# Fitting a minibinder to an IS200/IS605 family transposase

The site on this bacterial IS200/IS605 family transposase combines a β-sheet with neighboring helices. The sheet exposes backbone groups that can accept a partner strand, while the helices mix aliphatic and aromatic side chains with polar ones. The chemical problem is to cover the nonpolar surface closely while providing for the hydrogen bonds that water would otherwise make. Every structure and binding effect described here is inferred by computation, not observed by experiment.

Target sequence: MAGHVYHELFVHLVWHTKQSEPMLAGELEPQVHDYLRRRCQMAKGLYIHAIDGTPTHVHLALNYEPWWAVSEIVKDLKGACSHDINAIAGQKVLEWQRGFGAVSFGKGNLGVVRKYIVSQKQHHAKGMLHERLERIAFDEENDGKELGQRTADTDAAGDSV

Starting minibinder, 89 residues: MSVLDRIQVIYFDDDIEASPEAIEQLEEMEEEYIELAKTASPEEIADLFVLFVADAYAIAGPKNSRDLIEEFREELEEILEEKEEHHHH

This is the structural model for those sequences.
């Protein structure tokens, strides 16, 4: 890692349970998220930043070394997860839909992407979904009011850099 | 080149058929994303594009949302051009 060509390849990954059935319910959902996080943490060249989702799908934000193809990352994670989770359960409790979505983003987008991912369960709520997206995208309630401004104010160069 | 040119949307199809309600929800969300973009910086617009693609995958799947994603990208490019004109005046 040290001394290699610097690469910042960030990707937001999304995939569904089979037929979008709500398989990731109850204790299974955190078990699956913990599994995927640990698998990323143990894999060489993958760096997980966020994982969350709903009973029907999973979102991950990660960056990866250039020797990975995105499809191979997804195949490894989905395949290992369903295999091992089902083995622990002793029956098929989880099956993934074939396919996935992926969008690359820059390091500067990571904060917003992470915030979006940890807010995923609100997508099931009717009404006000747009307001929640507005908060994710702009941090409007936070922008002039509160909070991380103290750190920025005490280091004027920090905001500039 | 726009800030959106550096964002690569990687598609792999899935077999999910989105319900009419899911498509309508995504279309309504797109309108709100566009409204937010009108007051957003170019980097925030890039953020919105990344997020909308994620919503599209989650709600409707890549097969059913491809045209809407491209339409959204085109709308964002128009907004970016308008902002550039104001900055250059």
């Amino acid at each position: 890692m040290a001394g290699h060509v610097y690469h910042e390849l960030f990707v937001h990954l999304v995939w569904h349970t089979k037929q979008s059935e709500p398989m990731l319910a109850g204790e299974l959902e955190p078990q699956v998220h913990d599994y995927l996080r640990r698998r990323c943490q143990m894999a060489k060249g993958l760096y997980i930043h966020a994982i969350d989702g709903t009973p029907t799908h999973v979102h991950l934000a990660l960056n990866y070394e250039p020797w990975w193809a995105v499809s191979e990352i997804v195949k490894d994670l989905k395949g290992a997860c369903s295999h091992d989770i089902n083995a622990i359960a002793g029956q098929k409790v989880l099956e993934w839909q074939r396919g996935f979505g992926a969008v690359s983003f820059g390091k500067g987008n990571l904060g917003v992407v992470r915030k979006y991912i940890v807010s995923q369960k609100q997508h099931h709520a009717k009404g006000m979904l747009h307001e929640r997206l507005e908060r994710i995208a702009f941090d409007e309630e936070n922008d002039g009011k509160e909070l991380g401004q103290r750190t920025a104010d005490t280091d004027a160069a920090g905001d500039s850099v | 080149m726009s800030v959106l040119d550096r964002i690569q949307v990687i598609y792999f199809d899935d077999d999910i058929e989105a319900s009419p309600e899911a498509i309508e929800q995504l279309e309504e969300m797109e309108e709100e994303y566009i409204e937010l973009a009108k007051t957003a910086s170019p980097e925030e617009i890039a953020d919105l594009f990344v997020l909308f693609v994620a919503d599209a995958y989650a709600i409707a799947g890549p097969k059913n949302s491809r045209d809407l994603i491209e339409e959204f990208r085109e709308e964002l490019e128009e907004i970016l051009e308008e902002k550039e004109e104001h900055h250059h005046h």

In the starting model, the binder's first strand pairs with the target's sheet through backbone hydrogen bonds, from binder Gln8 to target Ser104 and from binder Ile10 to target Ala102. The binder's first and second helices supply most of the remaining contacts. Each trial edits the best design so far, called the parent, and is compared with it.

## I7V and F12W

Binder Ile7, in a loop, only grazes target Val103 and Ser104, while Phe12, in the first strand, rests against target Phe100. The paired edits are computed to give much weaker binding, and the parent stays.

The variant cannot be placed reliably on the target. Tryptophan's larger ring may crowd the paired strands, but its effect cannot be separated from that of shortening Ile7.

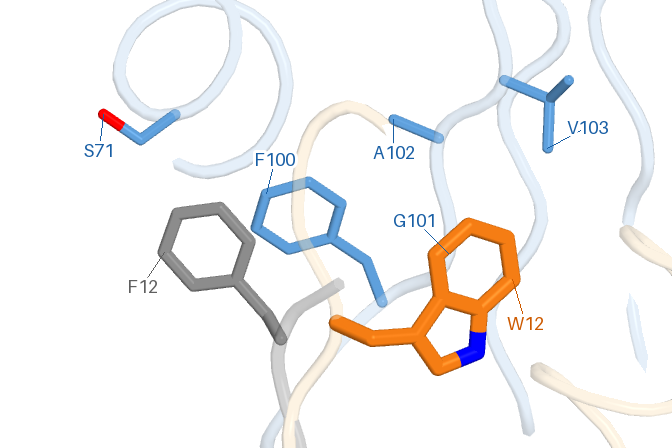
F12W near target Phe100, Gly101 and Ala102, with the old side chain gray, the new one orange and target residues blue. These views use one predicted model apiece and draw its polar contacts as dashes; the discussion ignores those that don't recur across predictions.

## L51A

Binder Leu51, in the second helix, lies against target Val112, Val113 and Tyr116. The L51A variant is predicted to perform worse than the parent and is dropped.

Ala51 reaches only Tyr116, and the binder's first helix also loses contacts. A methyl group probably leaves empty much of the hydrophobic space that leucine fills.

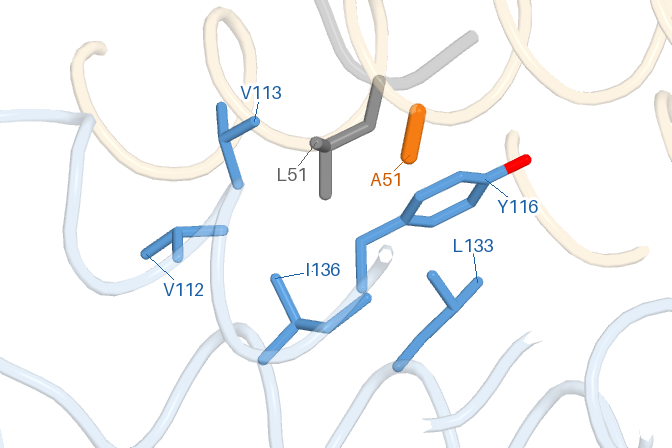
L51A with target Val112, Val113 and Tyr116.

## L36Q

Binder Leu36, in the first helix, touches target His130, Glu134 and Phe138. L36Q is instructive because it leaves predicted binding about where it was. The parent is retained.

Gln36 makes no persistent target contact, and binder Ala40 and Glu44 lose touch with Phe138. Binder Tyr57 gains a hydrogen bond to the backbone of target Ala102, which might compensate, or this end of the interface may simply be forgiving.

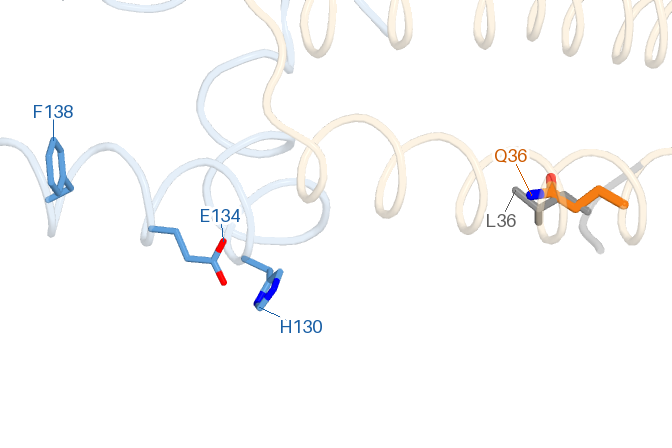
L36Q with target His130, Glu134 and Phe138.

## D47Y

Binder Asp47, in the second helix, hydrogen-bonds to target Asn109 and touches Val112. In the prediction, D47Y appears severely detrimental to binding, and it is rejected.

Tyr47 still meets both residues, but the hydrogen bond is gone, as are the contacts between binder Glu32 and target His130. A compact carboxylate suits an asparagine amide, whereas the bulky ring probably forfeits that pairing and shifts the binder.

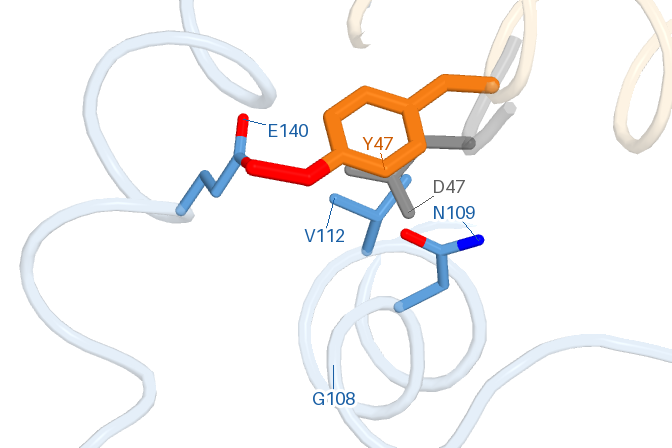
D47Y with target Asn109 and Val112.

## I16V

Binder Ile16, in the loop after the first strand, touches target His16 and Gln97. After I16V, the modelled interface is plausibly more stable, and this variant becomes the parent.

Val16 keeps Gln97 and exchanges target His16 for Gln19. Binder Tyr57 gains the hydrogen bond to the backbone of target Ala102, but that bond also arose with L51A and L36Q, which brought no improvement. The contacts offer no clear explanation.

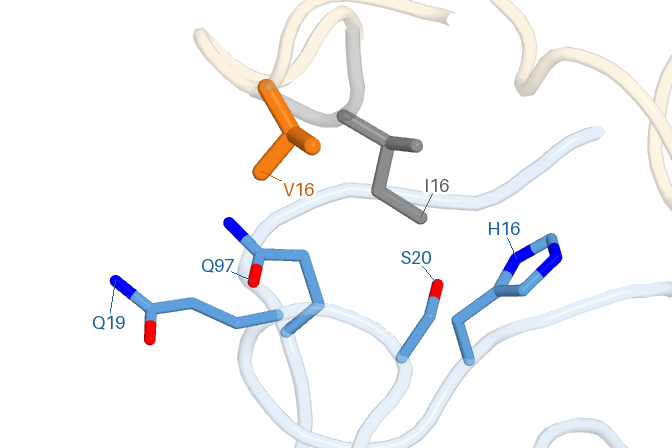
I16V with target His16, Gln19 and Gln97.

## A40Y

Binder Ala40, in the loop between the first two helices, sits against target Phe138. Weaker binding is computed for A40Y, so the parent stands.

Tyr40 finds no lasting partner on the target, and binder Leu36 also loses Phe138. An aromatic pairing might seem attractive, but the larger side chain apparently cannot use the space where alanine's methyl meets the ring.

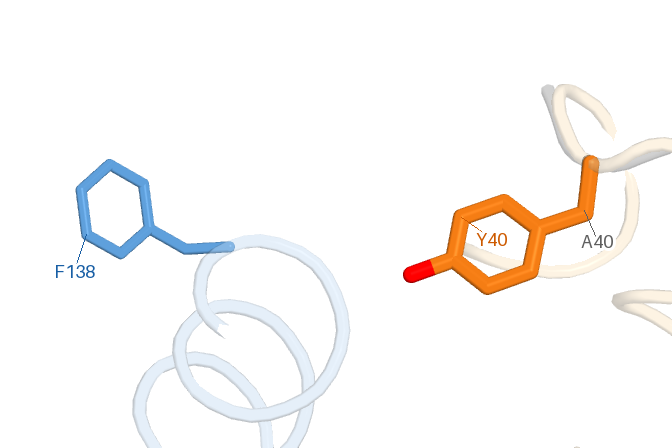
A40Y beside target Phe138.

## A58Q

Binder Ala58, in the second helix, touches target His57 and hydrogen-bonds through its backbone to target His16. Against the target, the A58Q variant is expected to do worse than the parent, and it is set aside.

Gln58 forms hydrogen bonds to target Tyr116 and Gln120, and binder Asp55 gains a salt bridge to target Arg132, but alanine's original contacts disappear. The new polar bonds, which compete with water, probably fail to repay the loss of a close fit.

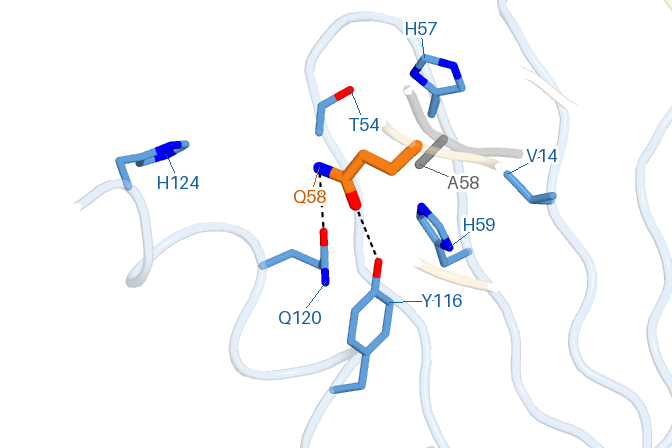
A58Q with target His57, Tyr116 and Gln120.

## L36S and A58L

In this parent, binder Leu36 touches target His130, Leu133, Glu134 and Phe138, while Ala58 meets target His16 and His57. The pair merits attention because it sharply impairs predicted binding. Neither edit is kept.

No dependable model of the complex emerges. Crowding by Leu58 would be consistent with the A58Q result, but serine also strips nonpolar surface from position 36, and either change could contribute.

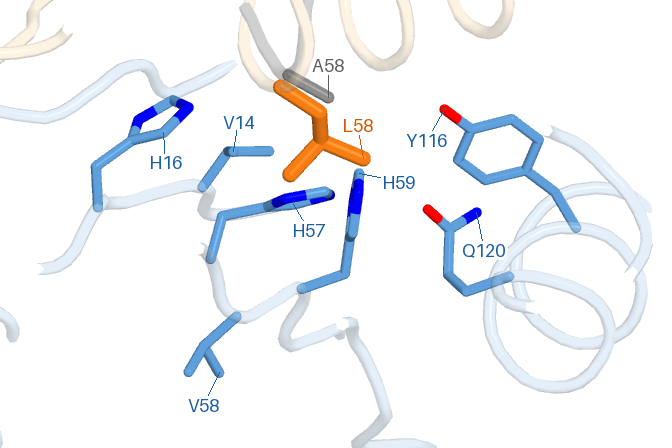
A58L overlaid on the parent's pose, with target His16, His57 and His59.

## A58I

This trial again replaces binder Ala58, the neighbor of target His16 and His57. A58I appears detrimental to computed binding, and the parent is unchanged.

Ile58 preserves both contacts and adds target His59. Elsewhere, however, binder Phe12 loses its backbone hydrogen bond to target Phe100, and binder Val16 loses target Gln97. The branched side chain may fit only by displacing the nearby strand and loop.

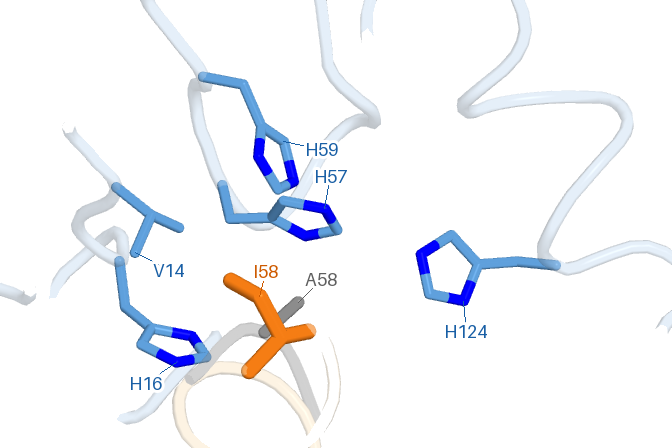
A58I with target His16, His57 and His59.

## V50I

Binder Val50, in the second helix, rests against target Phe105. The predicted interface after V50I is plausibly more stable. The edit joins I16V in the new parent.

Ile50 keeps Phe105 and extends to target Asn109, with no other contact changes. Isoleucine retains valine's β-branched shape and adds one carbon, which likely fills a small gap without disturbing its neighbors.

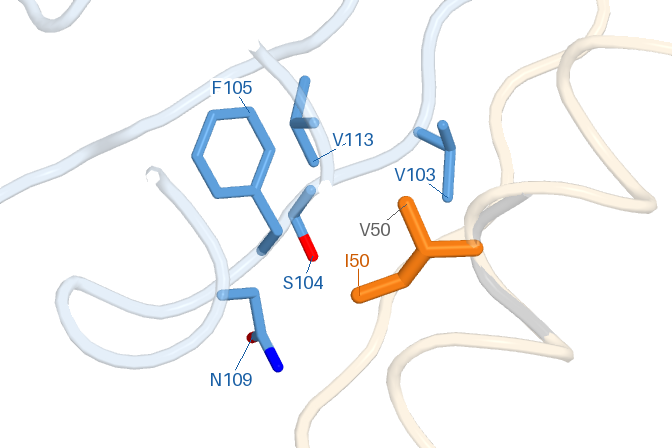
V50I with target Val103, Phe105 and Asn109.

## A58G

Here binder Ala58 gives up the methyl group that lies by target His57, next to its backbone bond with target His16. Computed binding for A58G is essentially unaltered, and the parent keeps alanine.

Gly58 only brushes target Val14, His16, His57 and His59, while binder Val16 gains contact with target His16. Taken with the larger replacements, this suggests that avoiding bulk at position 58 matters more than the methyl contact itself.

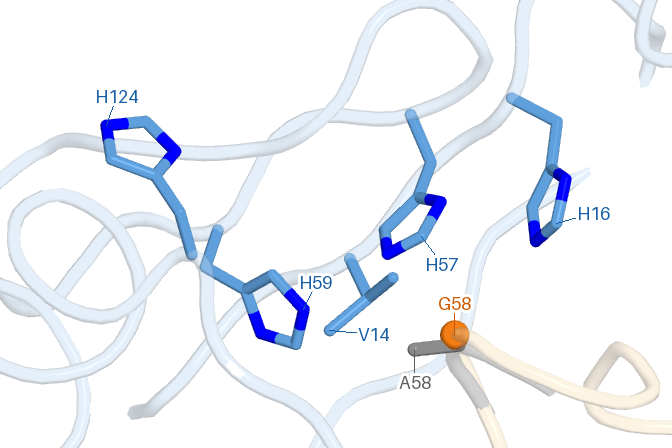
A58G with target Val14, His16, His57 and His59.

## I7Q and E44M

Binder Ile7 makes glancing contact with target Val103 and Ser104, and Glu44, in the second helix, lies against target Phe138. The double variant is predicted to perform far worse than the parent and is discarded.

Its position on the target is too uncertain to interpret. Ile7 might support the binder's own fold, or Glu44's charge might matter, but this trial isolates neither.

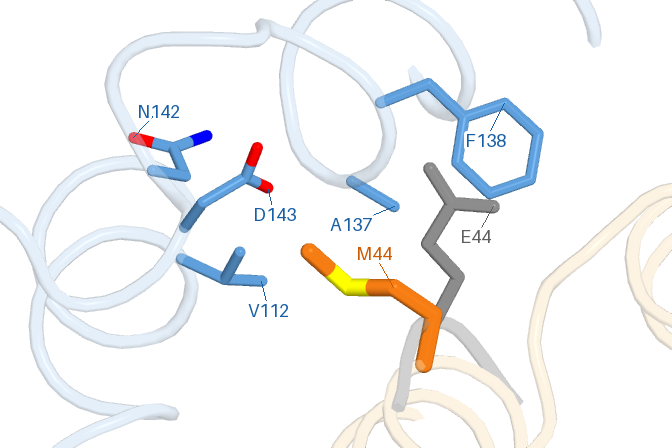
E44M overlaid on the parent's pose, with target Val112, Ala137 and Phe138.

## V53M

Binder Val53, in the second helix, meets target Val103 on the sheet. V53M deserves a look because it weakens modelled binding. It is not carried forward.

Met53 still touches Val103, but binder Tyr57 loses its hydrogen bond to target Ala102, and binder Pro62 leaves target Phe100 and Gly101. The longer side chain may pry this part of the binder off the sheet, a loss that new contacts with target His123 apparently do not offset.

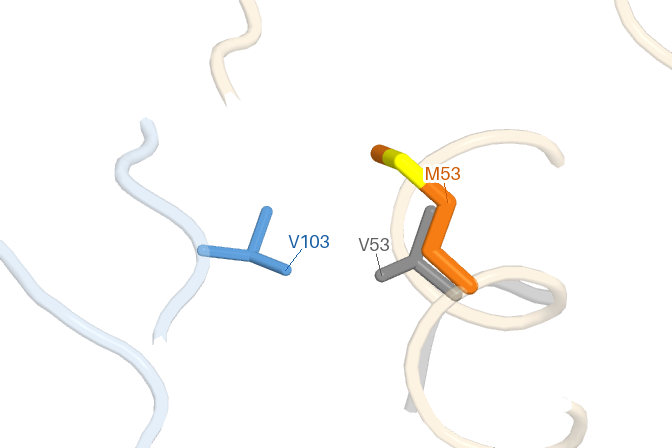
V53M beside target Val103.

## L51K and D55L

Both positions lie in the binder's second helix. Leu51 now contacts target Val112, Tyr116 and Ile136, and Asp55 hydrogen-bonds to Tyr116. Together the edits appear highly detrimental to predicted binding, and the parent remains.

The calculation yields no trustworthy binding mode. One edit brings a charge to a hydrophobic patch and the other removes a hydrogen-bonding side chain. Both are plausible causes, and their shares are unknown.

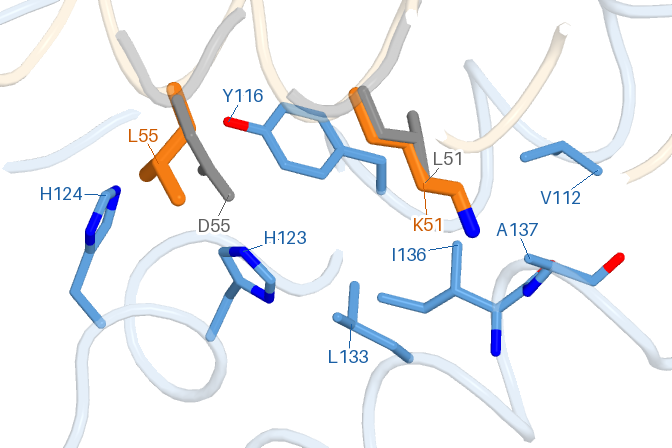
L51K and D55L overlaid on the parent's pose, with target Val112, Tyr116, His123 and Ile136.

## Y33V

Binder Tyr33, in the first helix, leans on target Leu133. After Y33V, the interface is plausibly far less stable in the model, and the edit is rejected.

The variant has no well-defined placement. Valine lacks the ring's reach and is less favorable in a helix, so the edit may damage the binder's own structure as well as the Leu133 contact.

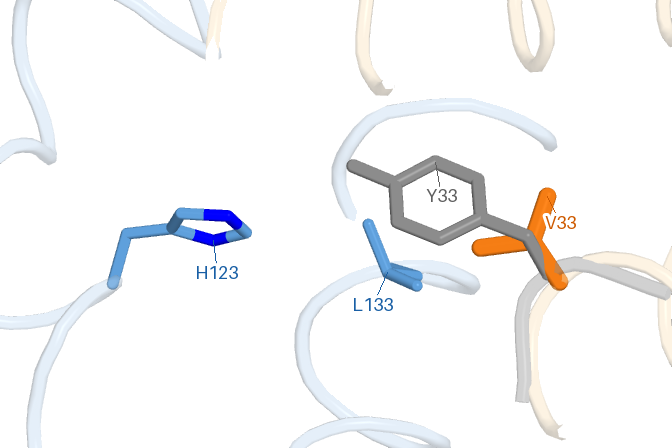
Y33V overlaid on the parent's pose, with target His123 and Leu133.

## V16I and Y57F

Binder Val16 touches target Gln97. Binder Tyr57, in the second helix, covers target Val14, Gly101 and Ala102 and hydrogen-bonds to the Ala102 backbone. Tighter binding is computed for the pair, and both edits enter the parent, undoing I16V.

Ile16 regains target His16, and Phe57 keeps the ring's contacts without the hydrogen bond. Phenylalanine may cost less to bury because it has no hydroxyl to strip of water. The earlier advantage of Val16 makes Y57F a tempting explanation, but the parent has since changed, and neither edit is tested alone in it.

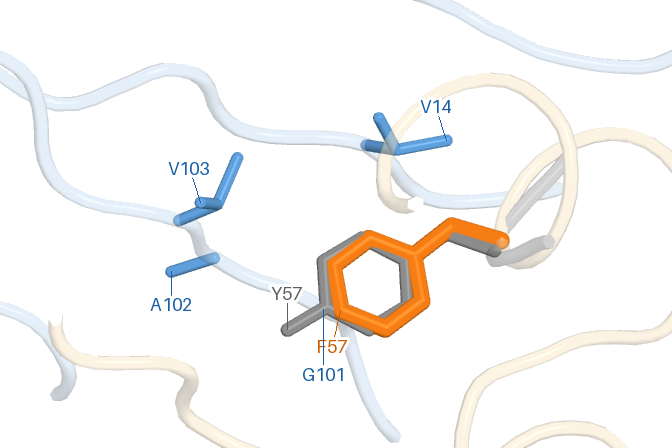
Y57F with target Val14, Gly101 and Ala102.

## F12Y and E44D

Binder Phe12 touches target Gly99 and Phe100 and pairs with the Phe100 backbone, while Glu44 touches target Phe138. The variant is predicted to perform on par with the parent, which is retained.

Tyr12 keeps the backbone bond and the Phe100 contact, though not Gly99, and Asp44 still reaches Phe138. Preserving an aromatic ring and a negative charge probably explains the tolerance.

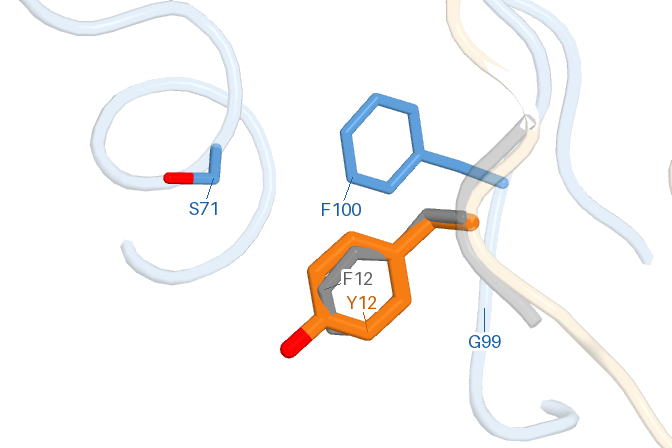
F12Y with target Gly99 and Phe100.

## What the target asks of a binder

The best design comes from the V16I and Y57F trial and differs from the start only by V50I and Y57F. It is predicted to bind far better than the starting design, with a confidently modelled interface.

Final sequence: MSVLDRIQVIYFDDDIEASPEAIEQLEEMEEEYIELAKTASPEEIADLFILFVADAFAIAGPKNSRDLIEEFREELEEILEEKEEHHHH

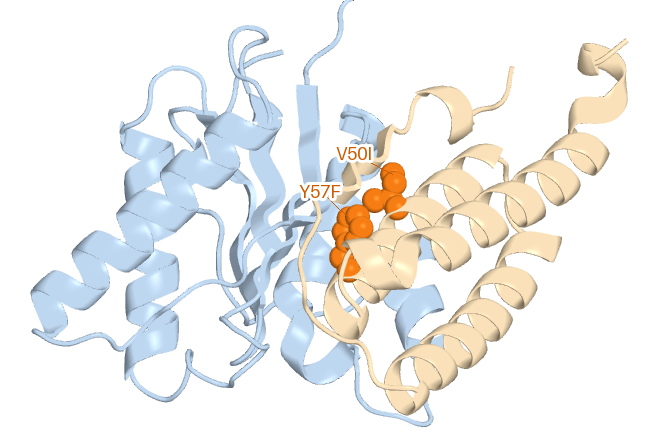
The final complex, with the target pale blue, the binder pale orange and side chains that differ from the start as orange spheres.

The predictions favor a binder strand whose residues 8, 10 and 12 pair with the backbone of target Ser104, Ala102 and Phe100, backed by a closely fitted second helix. On that helix, they favor isoleucine at 50 against target Phe105, leucine at 51 against Val112 and Tyr116, and compact valine at 53 against Val103. Binder position 57 carries an aromatic ring over target Val14, with phenylalanine in the best design. Binder Asp47 and Asp55 provide hydrogen bonds to target Asn109 and Tyr116, and binder Tyr33 is best kept beside target Leu133.

The models leave some latitude in the binder: glutamine at 36, valine or isoleucine at 16, and tyrosine at 12 together with aspartate at 44. They favor alanine or glycine at 58 and alanine at 40. The changes to avoid are added bulk at 40, 47, 53 or 58 and shortened side chains at 33 or 51. Replacing Ile7 also warrants caution, although it is tested only in pairs. At this site, the predictions favor small adjustments of fit that leave neighboring contacts intact.